Designing a minibinder against a Nif11 domain protein

The target was a Nif11 domain-containing protein from Cyanobacteriota, possibly one domain of a longer chain.

Target sequence: MSQSTLTISGLEDFMQLVLEDQVLQDKLQACPDEESLVSCVVQLGQEKGYRFTDEEVREKLAQIREEHEFTYPLSDVPPQILYFY

Starting binder, 92 residues: SRLRGMTKEEIREFIRRILDRVALFFMNASKEDKDFLDLLLHRIVEVLERAPPDEKEEAVREVIEEFRRRAEQAGSPVALVYVRIVEDFINQ

Co-folded model of the target and the binder:
């Protein structure tokens, strides 16, 4: 269980650096679409010495999207917060 | 502007595009950060579906500013990134 992150070539660690660095955030926010975003993440990661690939980034995005569709159903009936607050 | 006449399907696609852009930041998000985004997006959907067309832009901006203040007070870099990404999509 605790070893699941060993197969990720530092992508989570890189994204932690992004959260701490406004310049990196600005560069990623400037990407106009997903293909550009993936390329930017890989390029910036390589500049910081990480070895994750575009395929690893795409796989993680797919995983996160599946989790959102199950945990975060915007297409379903809205929570009652939308009606009362 | 374009917020006035969005169909339900356009609203879903708009939200889906935001979720695609924020997705990588979920790796570093606490449960509180995820709940923050969930609430932010539900508040925006409520405005887009229910507010009078001529009030939608102002109401959405008020939601964004409220959540910006919350993210700043919480000191959460993830929450602040979420607010910035949502704001960028609104201003397109």
């Amino acid at each position: 269980m605790s070893q699941s992150t060993l197969t990720i070539s530092g992508l989570e660690d890189f994204m932690q650096l992004v959260l701490e660095d406004q310049v990196l955030q600005d560069k990623l926010q400037a990407c106009p679409d997903e293909e550009s975003l993936v390329s930017c993440v890989v390029q910036l990661g390589q500049e910081k010495g990480y070895r994750f690939t575009d395929e690893e980034v795409r796989e993680k995005l797919a995983q996160i999207r599946e989790e959102h569709e199950f945990t975060y159903p915007l297409s379903d009936v809205p929570p009652q917060i939308l009606y009362f607050y | 502007s374009r917020l006035r006449g969005m169909t339900k399907e356009e609203i879903r696609e708009f939200i889906r595009r935001i979720l695609d852009r924020v997705a990588l930041f979920f790796m570093n998000a606490s449960k509180e950060d995820k709940d923050f985004l969930d609430l932010l997006l539900h508040r925006i959907v409520e405005v887009l579906e229910r507010a009078p067309p001529d009030e939608k832009e102002e109401a959405v901006r008020e939601v964004i500013e409220e959540f910006r203040r919350r993210a700043e007070q919480a000191g959460s870099p993830v929450a602040l990134v979420y607010v910035r990404i949502v704001e960028d999509f609104i201003n397109q």

The site comprised a helical surface, including target M15, L19, L61, I64 and R65, and a loop bearing target H68, F70 and Y72. All structures and outcomes were computed rather than measured, with binding judged from predicted complexes. Each variant was made by mutating the current lead, the best binder so far.

1. The first variant changed L to W at position 24, E to K at 46 and R to L at 84. Binder L24 had rested against target M15, V57 and L61, while the other two only grazed the target. Carrying these mutations, the design was probably a far weaker binder than the start. It could not be placed reliably on the target. Tryptophan may have been too bulky, though it was not tested alone.

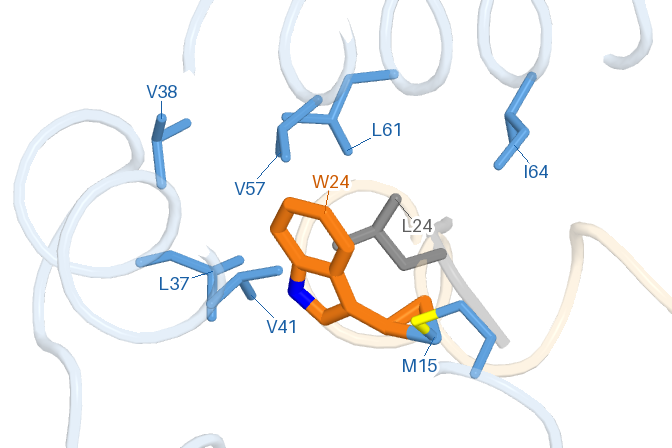
L to W at binder position 24, with the old side chain gray, the new one orange and target residues, including M15, V57 and L61, blue. Each close-up shows one of several predicted models, with close polar atoms joined by dashes; the text follows the consensus of the predictions, so the two can differ.

2. This variant changed R to K at position 43, P to Y at 77 and R to K at 84. Binder R43 had lacked a steady partner, P77 had brushed target L19, and R84 had brushed target Q22, Q25 and Q29. Predicted affinity decreased sharply. No dependable pose emerged, which such light contacts did not explain.

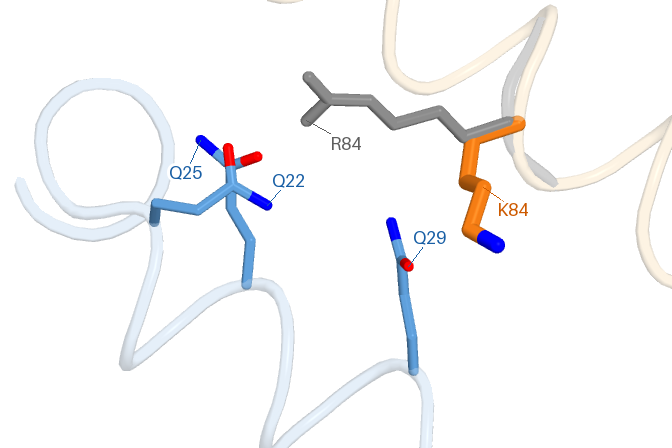
R to K at binder position 84, overlaid on the earlier pose, with target Q22, Q25 and Q29.

3. The mutations were H to Y at position 42 and A to M at 79, where neither residue had touched the target consistently. Given this pair, binding was expected to improve, and the variant became the current lead. Binder Y42 lay against target F70 and I81, while M79 found no partner. The larger ring plausibly covered more nonpolar surface, although the two effects were not separated.

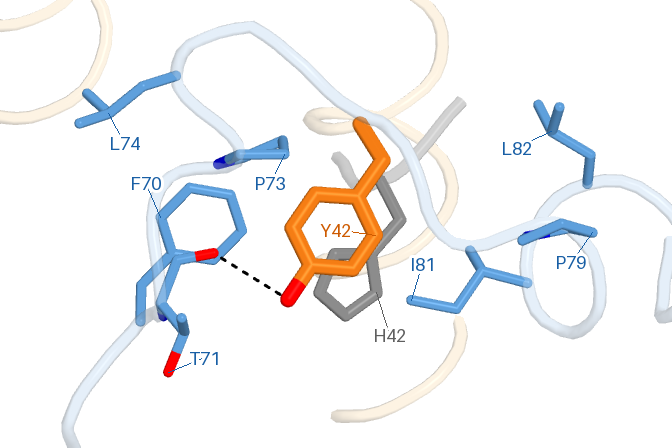
H to Y at binder position 42, with target F70, L74 and I81.

4. Next came K to V at position 8 and R to I at 21. Binder K8 had grazed target Y72, and R21 had hydrogen-bonded to the backbone of target Q29 and C31. In silico, the pair lowered affinity and was dropped. The binder shifted, V8 had no steady contact, and I21 simply leaned on target Q29. Isoleucine's side chain cannot donate hydrogen bonds, a possible cause.

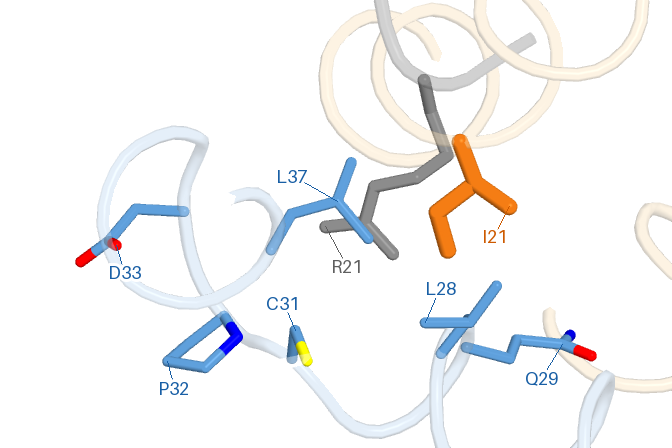
R to I at binder position 21, with target Q29 and C31.

5. This variant combined L to M at position 19, A to E at 23, L to M at 40 and E to D at 46. Binder L19 had contacted target F70, A23 had grazed target L61 and I64, and the others had touched little or nothing. Carrying all four, it was probably a stronger binder than the current lead, and replaced it. Binder E23 formed a salt bridge with target R65, which binder D20 gave up; the other new residues made faint contact at most. A better-placed charge pair may have helped.

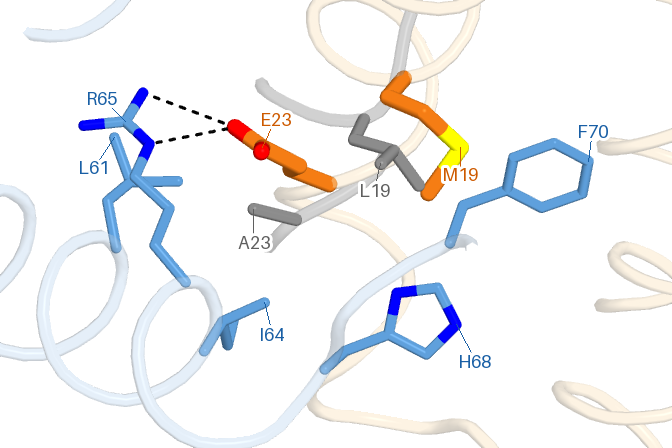
A to E at binder position 23 and L to M at 19, with target R65, H68 and F70.

6. The mutations were F to I at position 25 and M to Y at 27. Binder F25 had covered target M15, V18 and L19, and M27 had sat among target L11, E12, M15 and K60. Computed affinity fell steeply, and the current lead stood. The model found no convincing pose. Branched isoleucine and rigid tyrosine perhaps fitted poorly where a flat ring and a flexible chain had been.

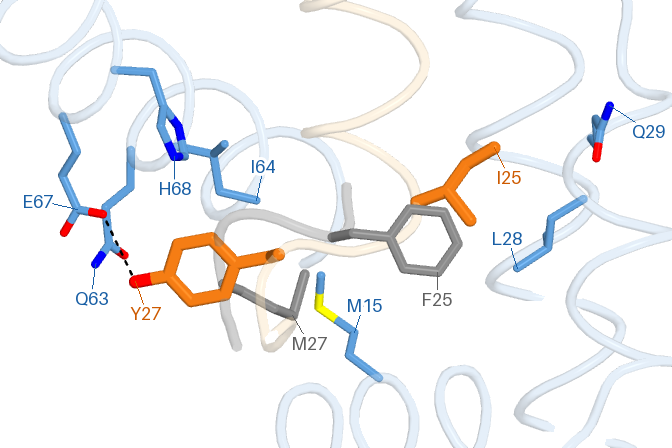
F to I at binder position 25 and M to Y at 27, with target M15, Q29 and I64.

7. This variant changed I to Q at position 15, L to Q at 24, L to F at 39 and R to K at 84. On the target, the old residues had respectively contacted F70 and Y72, M15 and L61, Y85, and Q25. Given these mutations, the model expected greatly diminished binding. In a shifted pose, binder Q24 hydrogen-bonded to the backbone of target L28 and C31, while the other three largely lost contact. Polar glutamines were probably poor partners for the two hydrophobic patches.

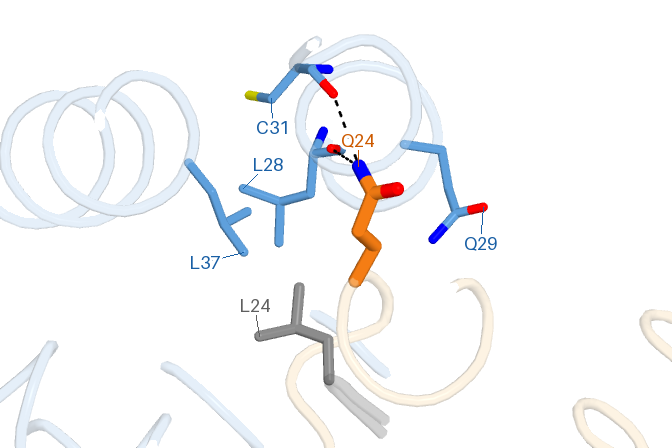
L to Q at binder position 24, the old binder overlaid on the new pose, with target L28 and C31.

8. The single mutation was Y to L at position 42, where tyrosine had contacted target F70, L74, V77, I81 and L82. In silico, affinity was about unaltered, and tyrosine was retained. Leucine reached target F70, P73 and L82, suggesting that nonpolar bulk could serve here without a ring or hydroxyl.

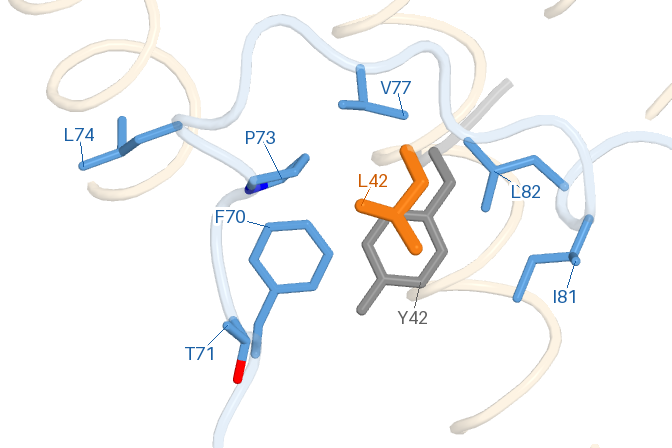
Y to L at binder position 42, with target F70, P73 and L82.

9. Next came F to Y at position 25, M to P at 27, Y to H at 42 and R to L at 84. Binder F25 and M27 had shared target M15, Y42 had covered the patch around target F70, and R84 had hydrogen-bonded to target Q25. Carrying these, the binder was probably much weaker than the current lead. Its placement was uncertain. Proline may have disrupted helix 1, but any of the four could have contributed.

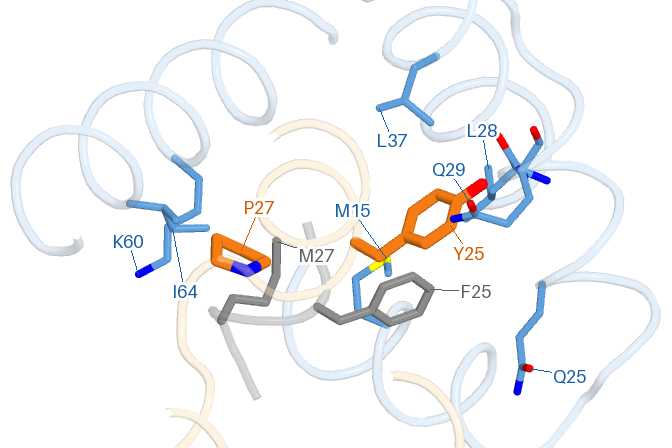
F to Y at binder position 25 and M to P at 27, overlaid on the earlier pose, with target M15, Q25 and K60.

10. This variant changed E to Q at position 23 and F to Y at 26. Binder E23 had paired with target R65, and F26 had lain against target I64 and H68. Its predicted affinity decreased. Binder Q23 touched target L61 and hydrogen-bonded to R65, while binder Y26 kept the old ring's partners. Trading a salt bridge for a neutral side chain was a plausible cost, though the added hydroxyl was not ruled out.

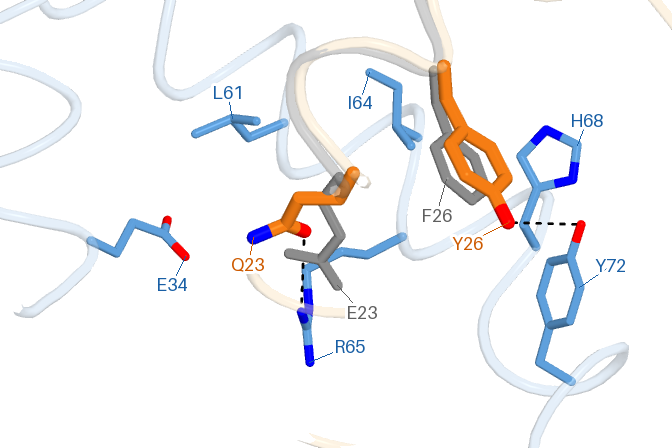
E to Q at binder position 23 and F to Y at 26, with target I64, R65 and H68.

11. The mutations were M to S at position 27 and D to Q at 46. Binder M27 had contacted target L11, E12, M15 and K60, whereas D46 had only skimmed target L74. Given both, the model expected far poorer binding. No trustworthy pose remained, perhaps because small, polar serine could not fill methionine's place.

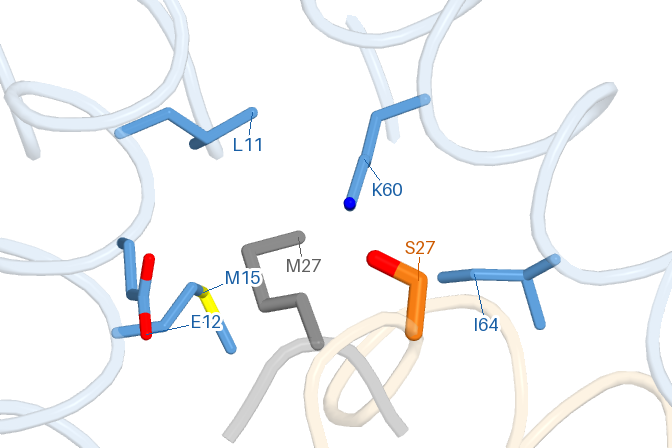
M to S at binder position 27, overlaid on the earlier pose, with target L11, M15 and K60.

12. The single mutation was N to L at position 28. Asparagine had hydrogen-bonded to the backbone of target E12 and touched target M15 and L19. In silico, leucine raised affinity, giving a new current lead. It kept both nonpolar partners; elsewhere, binder P77 settled against target L19 and binder R84 gained a salt bridge with target D26. A better hydrophobic match apparently outweighed the lost hydrogen bond.

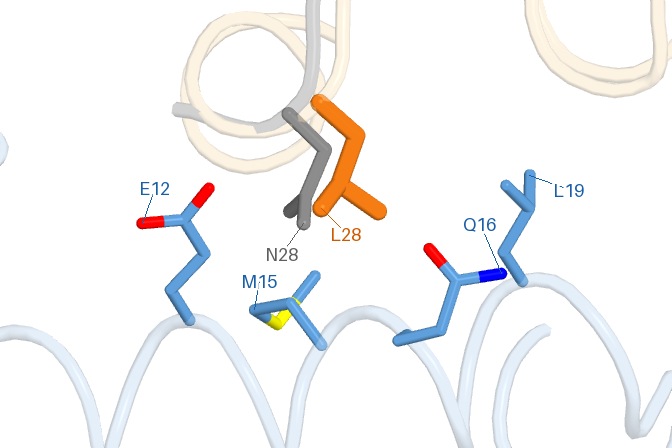
N to L at binder position 28, with target E12, M15 and L19.

13. This variant changed F to T at position 26, M to A at 27, D to V at 46 and E to W at 49. Binder F26 had contacted target I64 and H68, and M27 target L11, M15 and K60. Binder D46 had skimmed target L74, and E49 had hydrogen-bonded to target Y72. Carrying these mutations, the binder was probably weaker than the current lead. Binder T26 kept only target I64, and A27 only target K60. Binder V46 met target I81 and Y85, and W49 touched target L74, seemingly too little to offset the thinner packing and lost contacts with target Y72.

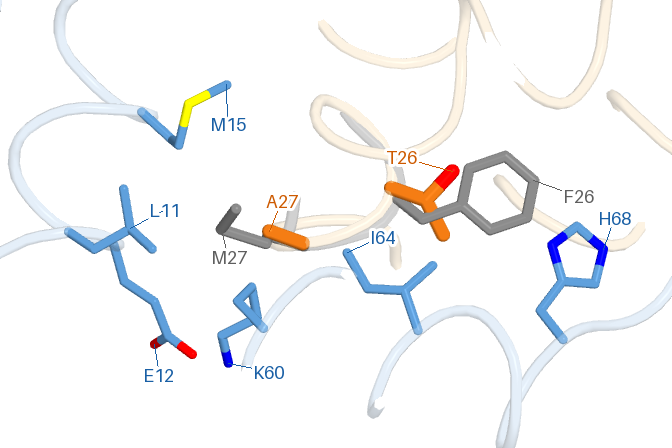
F to T at binder position 26 and M to A at 27, with target M15, K60 and I64.

14. Next came E to W at position 23 and L to V at 39. Binder E23 had touched target I64 and paired with R65, while binder L39 had contacted target Y85. Modelled affinity decreased greatly. The binder moved, with W23 spread across target I64, R65, H68 and F70, and binder V39 out of steady contact. The broader packing apparently could not make up for the lost salt bridge and disturbed loop contacts.

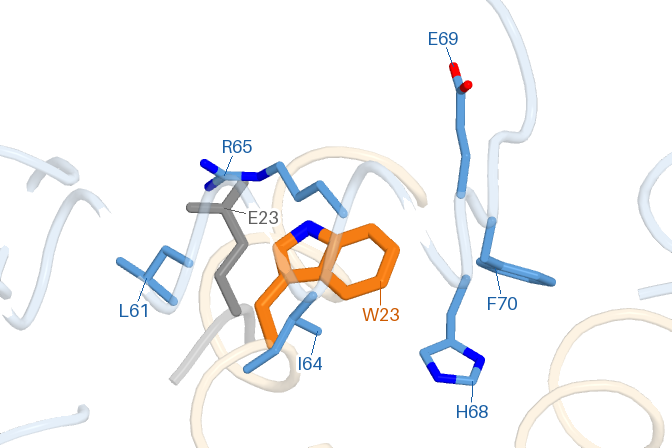
E to W at binder position 23, with target I64, R65, H68 and F70.

15. The single mutation was F to E at position 25, whose ring had covered target M15, V18 and L19. Given glutamate, the model expected severely diminished binding. It no longer settled on a pose, most likely because a charged group had replaced the ring against a hydrophobic surface, where shedding water is costly.

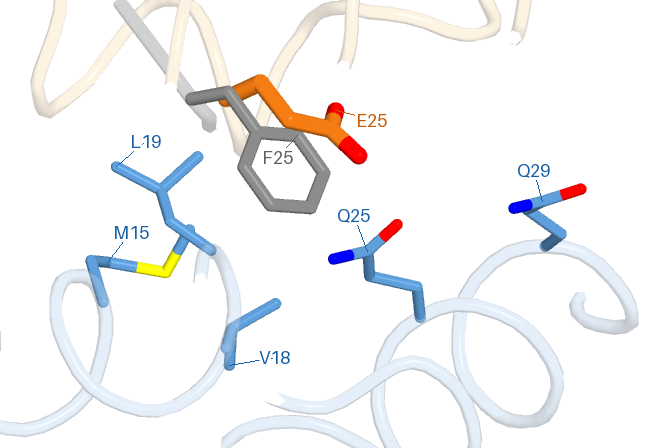
F to E at binder position 25, with target M15, V18 and L19.

16. This variant changed M to Q at position 19, E to A at 23, F to L at 26 and A to L at 59. On the target, the first three had respectively contacted H68 and F70, I64 and R65, and I64 and H68; binder A59 had no steady partner. In silico, the set lowered affinity. Binder Q19 kept only target F70, A23 could form no salt bridge, L26 retained both partners and L59 gained none. The missing charge was again a reasonable suspect.

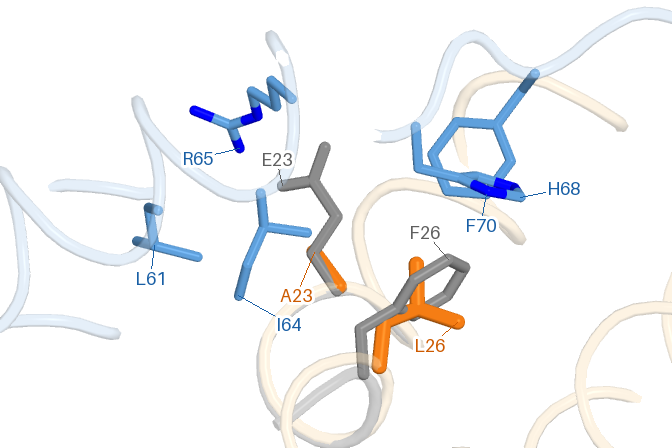
E to A at binder position 23 and F to L at 26, with target I64, R65 and H68.

17. The mutations were V to G at position 45, P to K at 77 and Y to L at 82. Binder V45 had contacted target Y72 and L74, P77 had touched target L19, and Y82 had no regular partner. Carrying these, the binder was probably stronger, and became the current lead. Binder G45 made a backbone hydrogen bond to target Y72, while contacts at 77 and 82 were unchanged. Removing a side chain may have let the loop approach, though glycine was not tested alone.

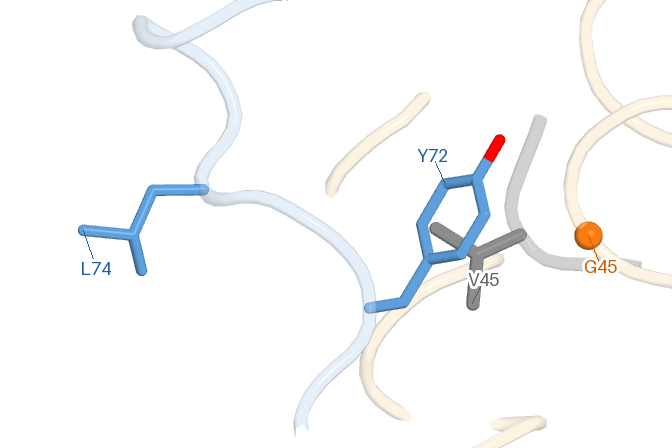
V to G at binder position 45, with target Y72 and L74.

18. This variant changed K to A at position 34, Y to R at 42, K to E at 77 and V to I at 81. Binder K34 had contacted target H68, and Y42 target F70, Y72, P73 and P79; binder K77 and V81 had shared target L19. Predicted affinity decreased sharply. Binder I81 kept valine's partners, but A34 only grazed target H68, R42 touched target F70 and L82, and E77 lay near target E20. Both acid-acid repulsion and a charge in the nonpolar patch could have hurt.

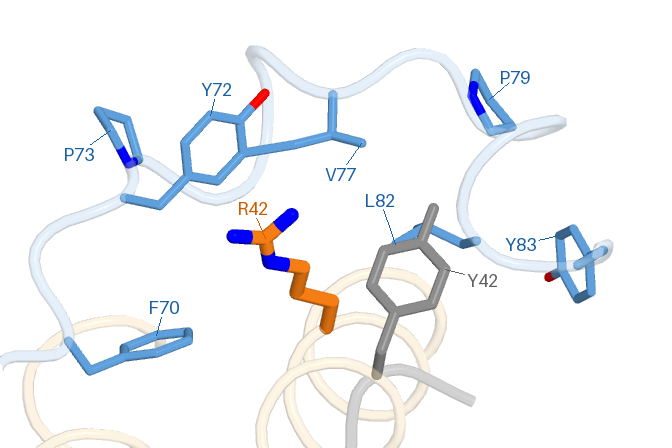
Y to R at binder position 42, with target F70, Y72, P73 and L82.

Variant 17 was the best design overall, predicted to bind far better than the start. It carried the mutations of variants 3, 5, 12 and 17.

Final sequence: SRLRGMTKEEIREFIRRIMDRVELFFMLASKEDKDFLDLMLYRIGDVLERAPPDEKEEAVREVIEEFRRRAEQAGSKVMLVLVRIVEDFINQ

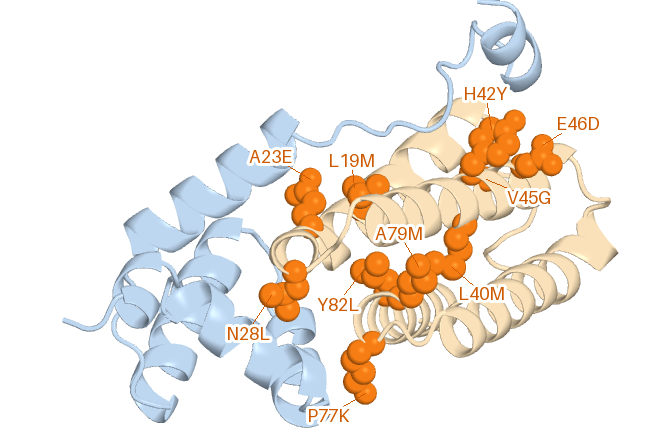
The whole final complex, with the target pale blue, the binder pale orange and side chains that differ from the start as orange spheres.

The predictions favored a hydrophobic stretch on binder helix 1, with L24, F25, M27 and L28 around target M15, and binder F26 against target I64 and H68. Single mutations supported phenylalanine over glutamate at 25 and leucine over asparagine at 28. Less directly, the results favored an acid at binder position 23 facing target R65, and arginine at 21 to hydrogen-bond with the target backbone.

Against the target's F70 and Y72 loop, the favored binder offered nonpolar I15, tyrosine or leucine at 42 and, tentatively, glycine at 45. The predictions argued against polar residues in the hydrophobic stretch, reshaping binder L24 or M27, and removing the charge at 23. Arginine at 42, an acid at 77 and replacements of binder R84 also looked unfavorable, although each was seen only alongside other mutations.